# Nanobody substitutions against an ESAT-6-like protein

Target, an ESAT-6-like protein from Oscillospiraceae: MAQFEIRPMEMEQTAREIDAKINEWQASVNRLYQYVSELDTMWEGDANDAFNKTFAADRSKYNSLANLMDEYKNAILKAAQEYKIADSESAKKISNT

Starting nanobody, numbered sequentially along the chain: QVQLQESGGGLVQAGDSLRLSCTTSGSIFSRLIMGWFRQAPGEEREFGASINQRGGTNYADSVKGRFTISRDNAKNTVYLQMNSLKAEDTAVYYCAAAYFYAGAKAELYDYWGQGTQVTVSS

Predicted starting complex, target first:
Amino acid sequence: MAQFEIRPMEMEQTAREIDAKINEWQASVNRLYQYVSELDTMWEGDANDAFNKTFAADRSKYNSLANLMDEYKNAILKAAQEYKIADSESAKKISNT
Amino acid sequence: QVQLQESGGGLVQAGDSLRLSCTTSGSIFSRLIMGWFRQAPGEEREFGASINQRGGTNYADSVKGRFTISRDNAKNTVYLQMNSLKAEDTAVYYCAAAYFYAGAKAELYDYWGQGTQVTVSS
């Protein structure tokens, strides 16, 4: 397989692996929040309220991380596509000369 | 960040149908839990419906059987099909999104649209 064809395929495979890891991480955090929701129904009072406020504040950090990881994965896919376009343009020029 | 834009609101007669749309930008839509909430004047924001990343749905009792939430990941859009509208459905309808479990709790949705007015005249 030509070196140019392998590089974009490897980048796309890496992006799919990152996507799968994001999905696994998201599922784990989702279960954590479901667990916290169950705890909230069993436990009341000022200590529980303080716990829920702290845990809720961390949710925005997880949202930011999810968005950042998706942006990183999409940047890899964009780079692979740009590499394919540039490689195709070079092949066309060689063919026409 | 995630940005949400509602459309499809308007003035209709009781018994009519209306479909709301909400488009997203700035993230991967397929990872979002999407919800519709509504707020009548002088009232708190009320849960209407939600749809998770796998298409599982949840509805408030007040709209169950009349409203249907659906999503089209290719168009980055969530829909609320509202049938058999009643005067008590009059409200501003808000699209909301979260990356993680939120259920019917508005405070767990991290991203919100500006709202679209639905008015049902009797």
């Amino acid at each position: 397989m030509a070196q140019f064809e392998i590089r974009p395929m490897e980048m796309e495979q890496t992006a799919r692996e990152i996507d799968a890891k994001i999905n696994e991480w998201q599922a784990s955090v989702n279960r954590l929040y479901q667990y916290v929701s169950e705890l909230d129904t069993m436990w009341e009072g000022d200590a529980n309220d303080a716990f829920n406020k702290t845990f809720a504040a961390d949710r925005s950090k997880y949202n930011s991380l999810a968005n950042l990881m998706d942006e990183y994965k999409n940047a890899i896919l964009k780079a692979a596509q740009e590499y394919k376009i540039a490689d195709s343009e070079s092949a066309k020029k060689i063919s026409n000369t | 960040q995630v940005q949400l834009q509602e459309s499809g609101g308007g003035l209709v007669q009781a018994g009519d149908s209306l479909r709301l749309s909400c488009t997203t930008s700035g993230s991967i839509f397929s990872r979002l839990i999407m919800g519709w909430f509504r707020q009548a004047p002088g009232e708190e924001r009320e849960f209407g419906a939600s749809i998770n990343q796998r298409g599982g749905t949840n509805y408030a009792d007040s709209v169950k059987g009349r409203f249907t939430i659906s999503r089209d990941n290719a168009k980055n859009t969530v829909y609320l099909q509202m049938n058999s509208l009643k005067a008590e459905d009059t409200a501003v309808y808000y699209c909301a999104a979260a990356y993680f479990y939120a259920g019917a709790k508005a405070e767990l949705y991290d991203y919100w649209g500006q709202g679209t007015q639905v008015t049902v005249s009797s």

All structures and binding effects described here were predicted by computation, and none was measured.

## 1. R31K + L108E

For R31K + L108E, predicted binding was higher than for the starting nanobody, which had not been modelled in any reliable position. In CDR1, K31 formed a salt bridge with target D19, a hydrogen bond to N23 and a backbone hydrogen bond to Q26. In CDR3, E108 hydrogen-bonded to target S37 and made a backbone bond to R59. Both side chains found polar partners, so either could have helped. This variant became the working design.

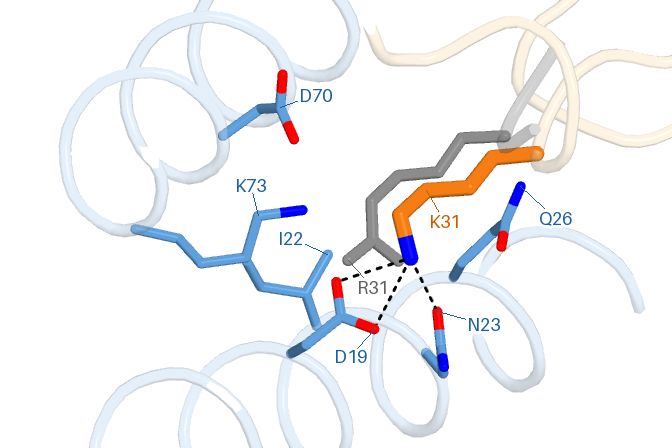
R31K near target D19, N23 and Q26, with the old side chain gray, the new one orange and target residues blue. These views use one predicted model apiece and draw its polar contacts as dashes; some don't hold up in repeat predictions, and the text doesn't count them.

## 2. S27A + I28V

S27A + I28V was classified as strongly affinity-reducing in the prediction. Binder S27 had hydrogen-bonded to target D70 and N74, while I28 rested against D70. Removing the hydroxyl and shortening its neighbor may have loosened CDR1 from this polar patch, but the variant could not be placed reliably enough to tell. It was dropped.

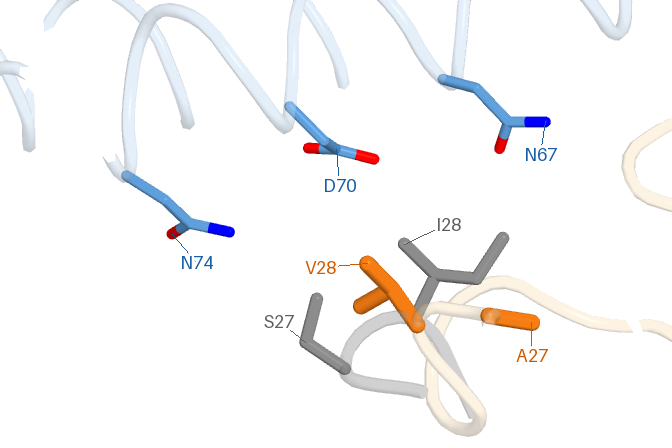
S27A and I28V beside target N67, D70 and N74.

## 3. A102E + D110T

In silico, the affinity of A102E + D110T fell far below that of the working design. In CDR3, A102 had only grazed target R59, whereas D110 had formed a salt bridge with R59 and a hydrogen bond to N63. Threonine could not keep that charge pairing, and glutamate added bulk and charge nearby. No dependable complex emerged to separate these effects, and neither substitution was kept.

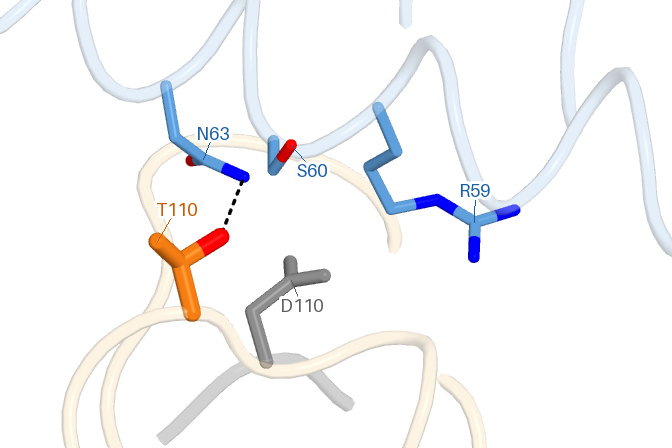
D110T beside target R59, S60 and N63.

## 4. I28T + Y101N

Edited by I28T + Y101N, the binder was predicted to bind more strongly. Where I28 had simply leaned on target D70, T28 hydrogen-bonded to D70, K73 and N74 and added a backbone bond to D70. Its hydroxyl appeared well suited to these polar partners. N101 gave up the tyrosine's contacts with target Y33, Q34 and S37, but kept the backbone bonds to N30 and R59 and gained a hydrogen bond to N30.

Elsewhere, binder Q1 gained backbone bonds to target N67 and E71, and binder G26 gained one to N67. Binder S27 lost its bonds to D70 and N74, and Y99 stopped resting against target Q26. Both substitutions entered the working design, their separate shares unknown.

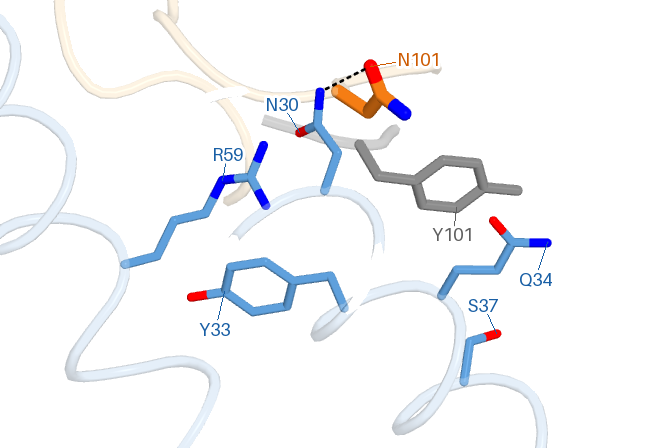
Y101N beside target N30, Y33, Q34, S37 and R59.

## 5. Y109W + D110A

For Y109W + D110A, modelled binding was higher. Neither tyrosine nor tryptophan at CDR3 position 109 touched the target consistently. D110, which by now hydrogen-bonded to target S60 and lay against S60 and N63, became an alanine touching only N63. Binder F100 gained contact with target Y33 and A66, and E108 exchanged its backbone bond to R59 for close contact with that residue. The benefit may therefore have been indirect, through a better-seated loop. Both substitutions were carried forward.

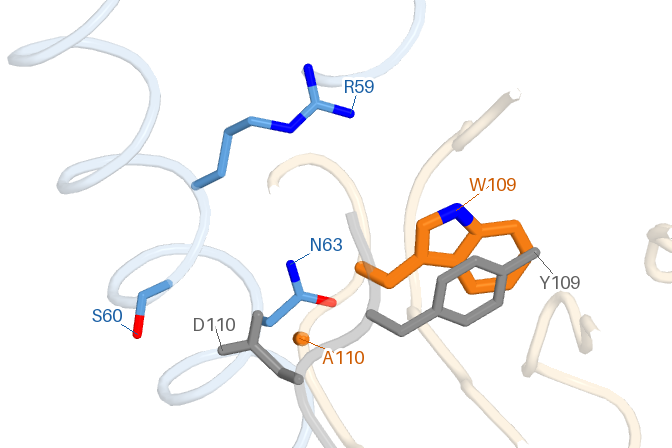
Y109W and D110A near target R59, S60 and N63.

## 6. Y99S + E108D

The prediction classed Y99S + E108D as strongly affinity-reducing. In CDR3, Y99 had lain across target A66, N67 and D70, hydrogen-bonding to the last two and making backbone bonds to Q26 and N63. E108 had rested against target R59. Both replacements kept a similar polar group but shortened its reach, a plausible reason that no credible binding position was found. The pair was discarded.

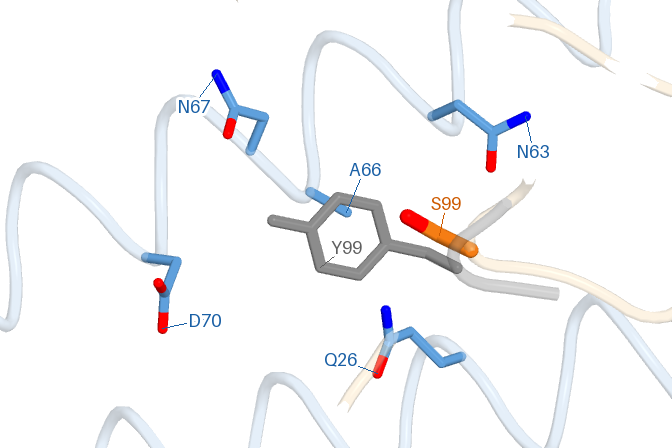
Y99S among target Q26, N63, A66, N67 and D70.

## 7. Y99M + N101D

In silico, affinity declined with Y99M + N101D. Binder M99 kept the backbone bonds to target Q26 and N63 and the contact with A66, but lost the tyrosine's interactions with N67 and D70. Binder Q1 and G26 also lost their bonds to N67. D101 reproduced the asparagine's contacts, so the missing ring and hydroxyl seemed the likelier cause, although the new charge could have contributed. The working design stayed unchanged.

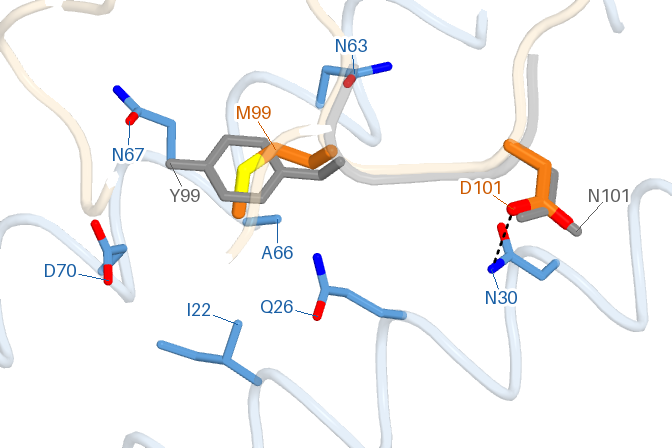
Y99M and N101D with target Q26, N30, N63, A66, N67 and D70.

## 8. Y99N + Y111F

With Y99N + Y111F, the binder was expected to bind far less strongly. Asparagine was probably too short to span target A66, N67 and D70 as Y99 had. At the end of CDR3, Y111 had touched target N63 and hydrogen-bonded to its backbone, and phenylalanine lacked a hydroxyl for that bond. The variant's placement was unreliable, and it was set aside.

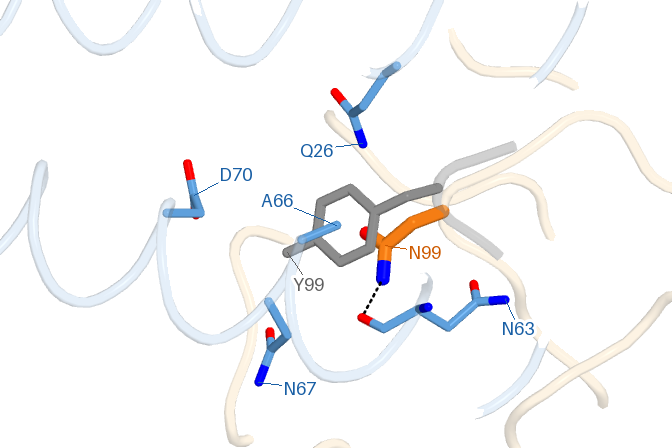
Y99N among target Q26, N63, A66, N67 and D70.

## 9. G26L + F100Y

For G26L + F100Y, predicted binding was much lower, with no trustworthy model of the complex. Binder G26 had made a backbone bond to target N67, and leucine may have crowded or stiffened that part of CDR1. F100 had nestled among target W25, Q26, V29, Y33, Y62, N63 and A66, a largely hydrophobic pocket where an added hydroxyl might lack room or a partner. Neither change was retained.

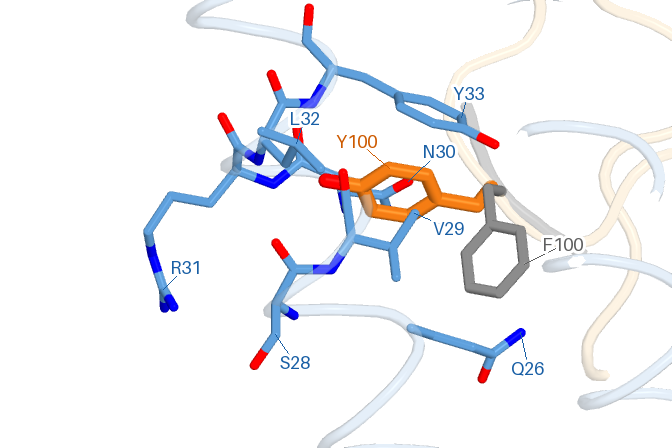
F100Y, with the variant superimposed on the earlier design's pose, near target Q26, V29, N30 and Y33.

## 10. G26V + T28I

G26V + T28I received a computed classification of strongly affinity-reducing. Binder V26 lost the glycine's backbone bond to target N67. I28 still touched target D70 but made none of the threonine's bonds to D70, K73 and N74. Binder K31 came up against D70 and close to the like-charged target K73. Together these shifts suggested a weakened polar anchor in CDR1, and the variant was dropped.

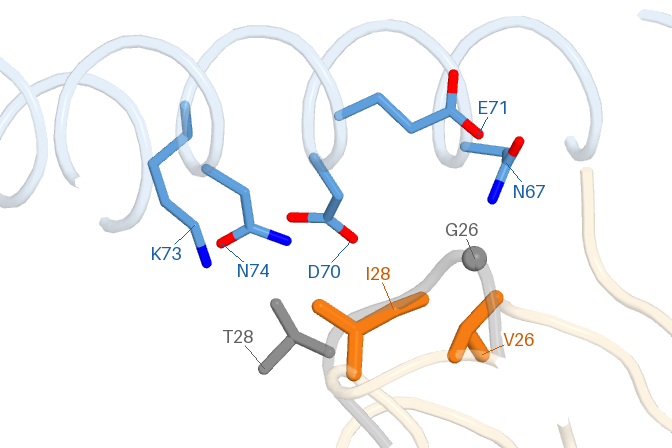
G26V and T28I beside target N67, D70, E71, K73 and N74.

## 11. K31R + A102L

In silico, the affinity of K31R + A102L dropped far below the working design's. Binder R31 kept the lysine's contacts with target D19, I22, N23 and Q26 and added a salt bridge to D70, but also approached the positive K73. L102 reached target Y33, whereas alanine had had no persistent partner. Meanwhile, binder Y99 lost its hydrogen bond to D70, and Q1 and G26 lost theirs to N67. The larger side chains may have gained contacts at the expense of existing ones. Neither was kept.

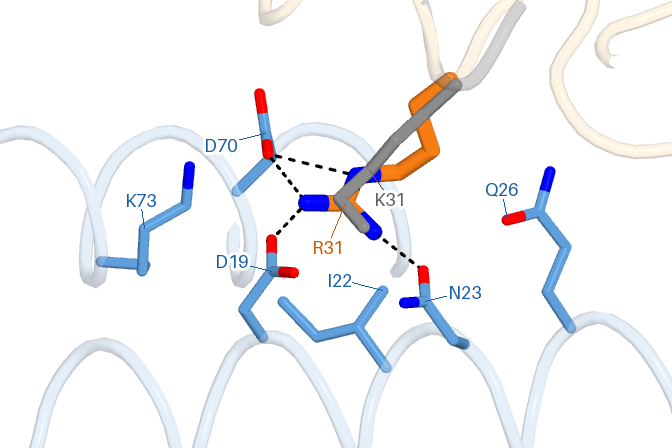
K31R among target D19, I22, N23, Q26, D70 and K73.

## 12. Y99F + A102D

Given Y99F + A102D, the binder was predicted to bind far less strongly. F99 kept the backbone bonds and lay against target N63, A66 and N67, but lost the hydrogen bonds to N67 and D70. D102, like alanine, found no lasting partner. Binder S27 gained bonds to target N74, while Q1 and G26 lost backbone bonds to N67 and T28 lost its backbone bond to D70. The missing hydroxyl probably mattered, though the contacts left the role of D102 unexplained. The pair was discarded.

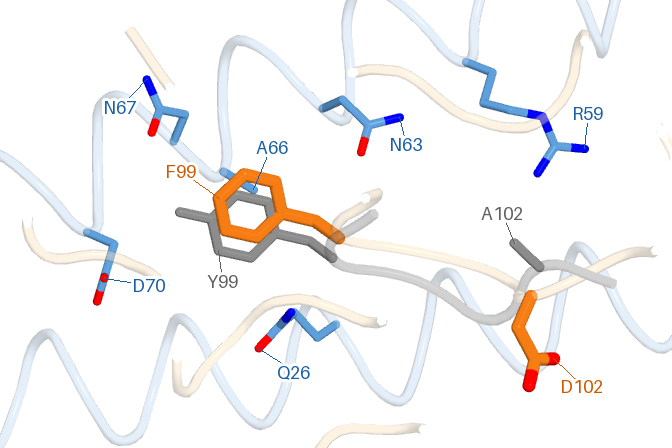
Y99F and A102D with target Q26, R59, N63, A66, N67 and D70.

## 13. G26N + F100Y

For G26N + F100Y, computed binding was much lower, and no convincing placement emerged. A polar replacement for binder G26, beside target N67, fared no better than leucine had in variant 9. Both variants also put a hydroxyl on the F100 ring, which had sat among target W25, V29 and Y62, so neither position could be blamed alone. The working design was retained.

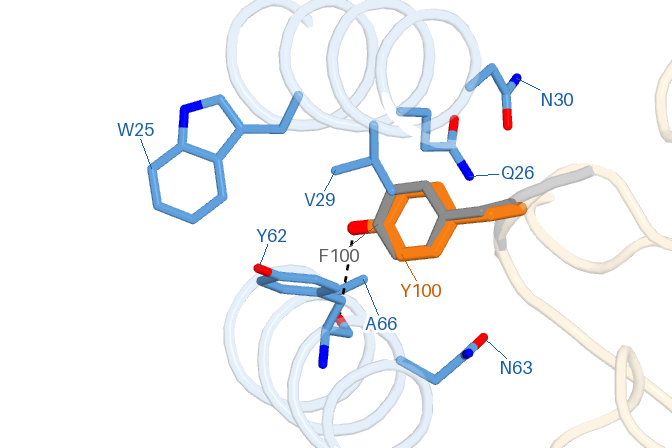
F100Y among target W25, Q26, V29, N30, Y62, N63 and A66.

## 14. T28I + Y99E

T28I + Y99E was classified as strongly affinity-reducing by prediction. Both original residues had hydrogen-bonded to target D70. Isoleucine removed one hydroxyl, while glutamate replaced the other with a negative charge that D70 might repel. These explanations remained inferences, since the complex could not be modelled with confidence. The variant was dropped.

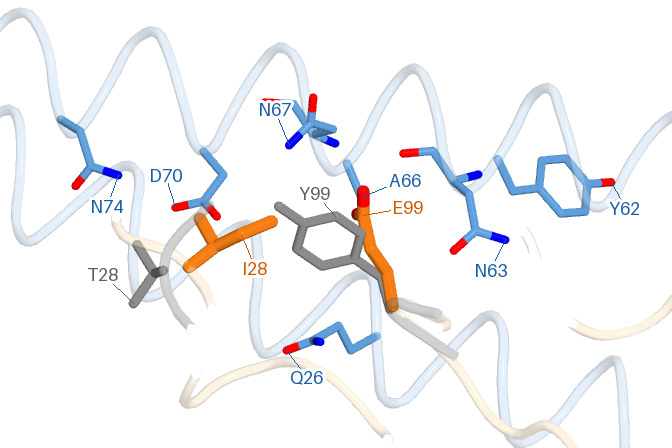
T28I and Y99E, with the variant superimposed on the earlier design's pose, near target N63, N67, D70 and N74.

## 15. Y99R + E108L

In silico, affinity declined steeply with Y99R + E108L. R99 formed a salt bridge with target D70 and a hydrogen bond to Q26, but lost the tyrosine's hold on N67. L108 touched target A56 as well as R59, without glutamate's complementary charge. Binder K31 also paired with D70 and S27 bonded to N67, yet Q1, G26 and T28 each lost a backbone bond. New salt bridges apparently did not offset the losses, and neither substitution was kept.

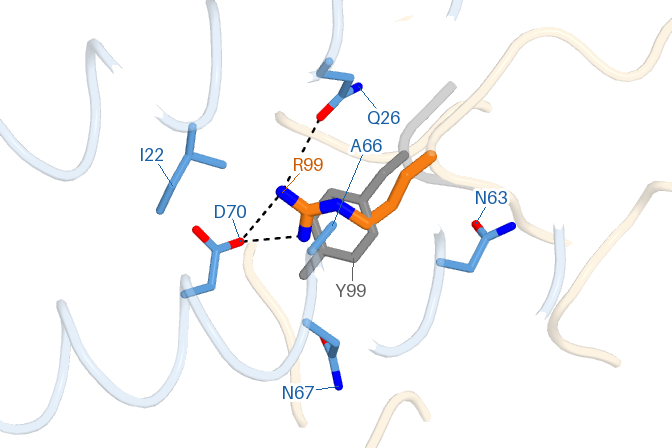
Y99R among target I22, Q26, N63, A66, N67 and D70.

## 16. T28V + Y111P

Edited by T28V + Y111P, the binder was expected to bind far less strongly. Valine matched threonine's shape but offered no hydroxyl to target D70, K73 and N74. Proline removed the ring and hydroxyl that had engaged target N63, and may have distorted the end of CDR3. The variant had no reliable docked position and was set aside.

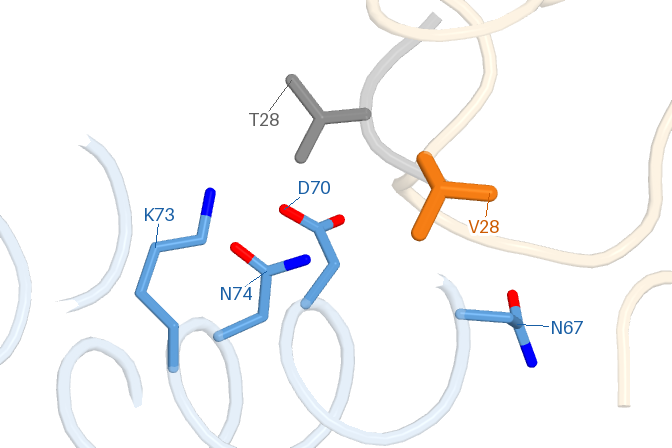
T28V beside target N67, D70, K73 and N74.

## 17. Y99F + F100I

For Y99F + F100I, predicted binding was lower. F99 again lacked the hydrogen bonds to target N67 and D70. I100 stayed in the pocket and added a backbone bond to target N63, but no longer reached Q26 or A66. Binder Q1 and G26 lost their bonds to N67 and Y111 drew away from N63, while K31 gained contact with D70. The decline was smaller than in variant 12, hinting that F100I was better tolerated than A102D. The working design stayed unchanged.

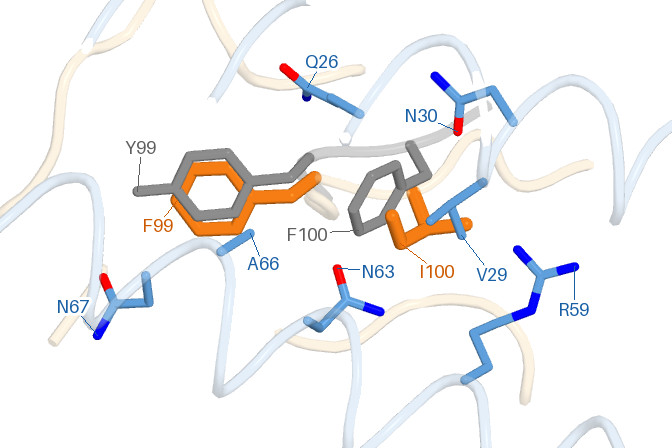
Y99F and F100I with target Q26, V29, N63, A66 and N67.

## The resulting design

Variant 5 was the best overall, carrying R31K + I28T + Y101N + L108E + Y109W + D110A. It was predicted to bind far better than the start, with moderate confidence in the modelled interface.

Final sequence: QVQLQESGGGLVQAGDSLRLSCTTSGSTFSKLIMGWFRQAPGEEREFGASINQRGGTNYADSVKGRFTISRDNAKNTVYLQMNSLKAEDTAVYYCAAAYFNAGAKAEEWAYWGQGTQVTVSS

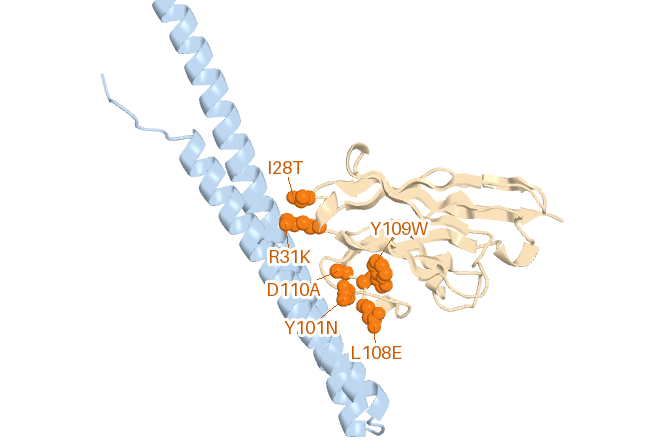
The whole final complex, with the target pale blue, the binder pale orange and side chains differing from the start as orange spheres.

## What the predictions favored

On this helical target, the predictions favored a hydrophobic anchor surrounded by hydrogen bonds, although substitutions always came in pairs and single-position preferences remained inferences. In CDR3, binder F100 filled the pocket around target W25, V29, Y33 and Y62. Y99 supplied both a ring and a hydroxyl for target A66, N67 and D70, and every variant replacing it fared worse. Polar N101 suited target N30, E108 lay against R59, and small A110 and aromatic Y111 met N63.

In CDR1, the predictions favored glycine at 26 beside target N67, threonine at 28 for D70, K73 and N74, and lysine at 31 for D19. Binder Q1 added backbone bonds to target N67 and E71.

They disfavored variants that enlarged binder G26 or A102, put a hydroxyl on F100, or removed one from T28, Y99 or Y111. Extra salt bridges to target D70 brought no net predicted gain when the surrounding hydrogen bonds were lost.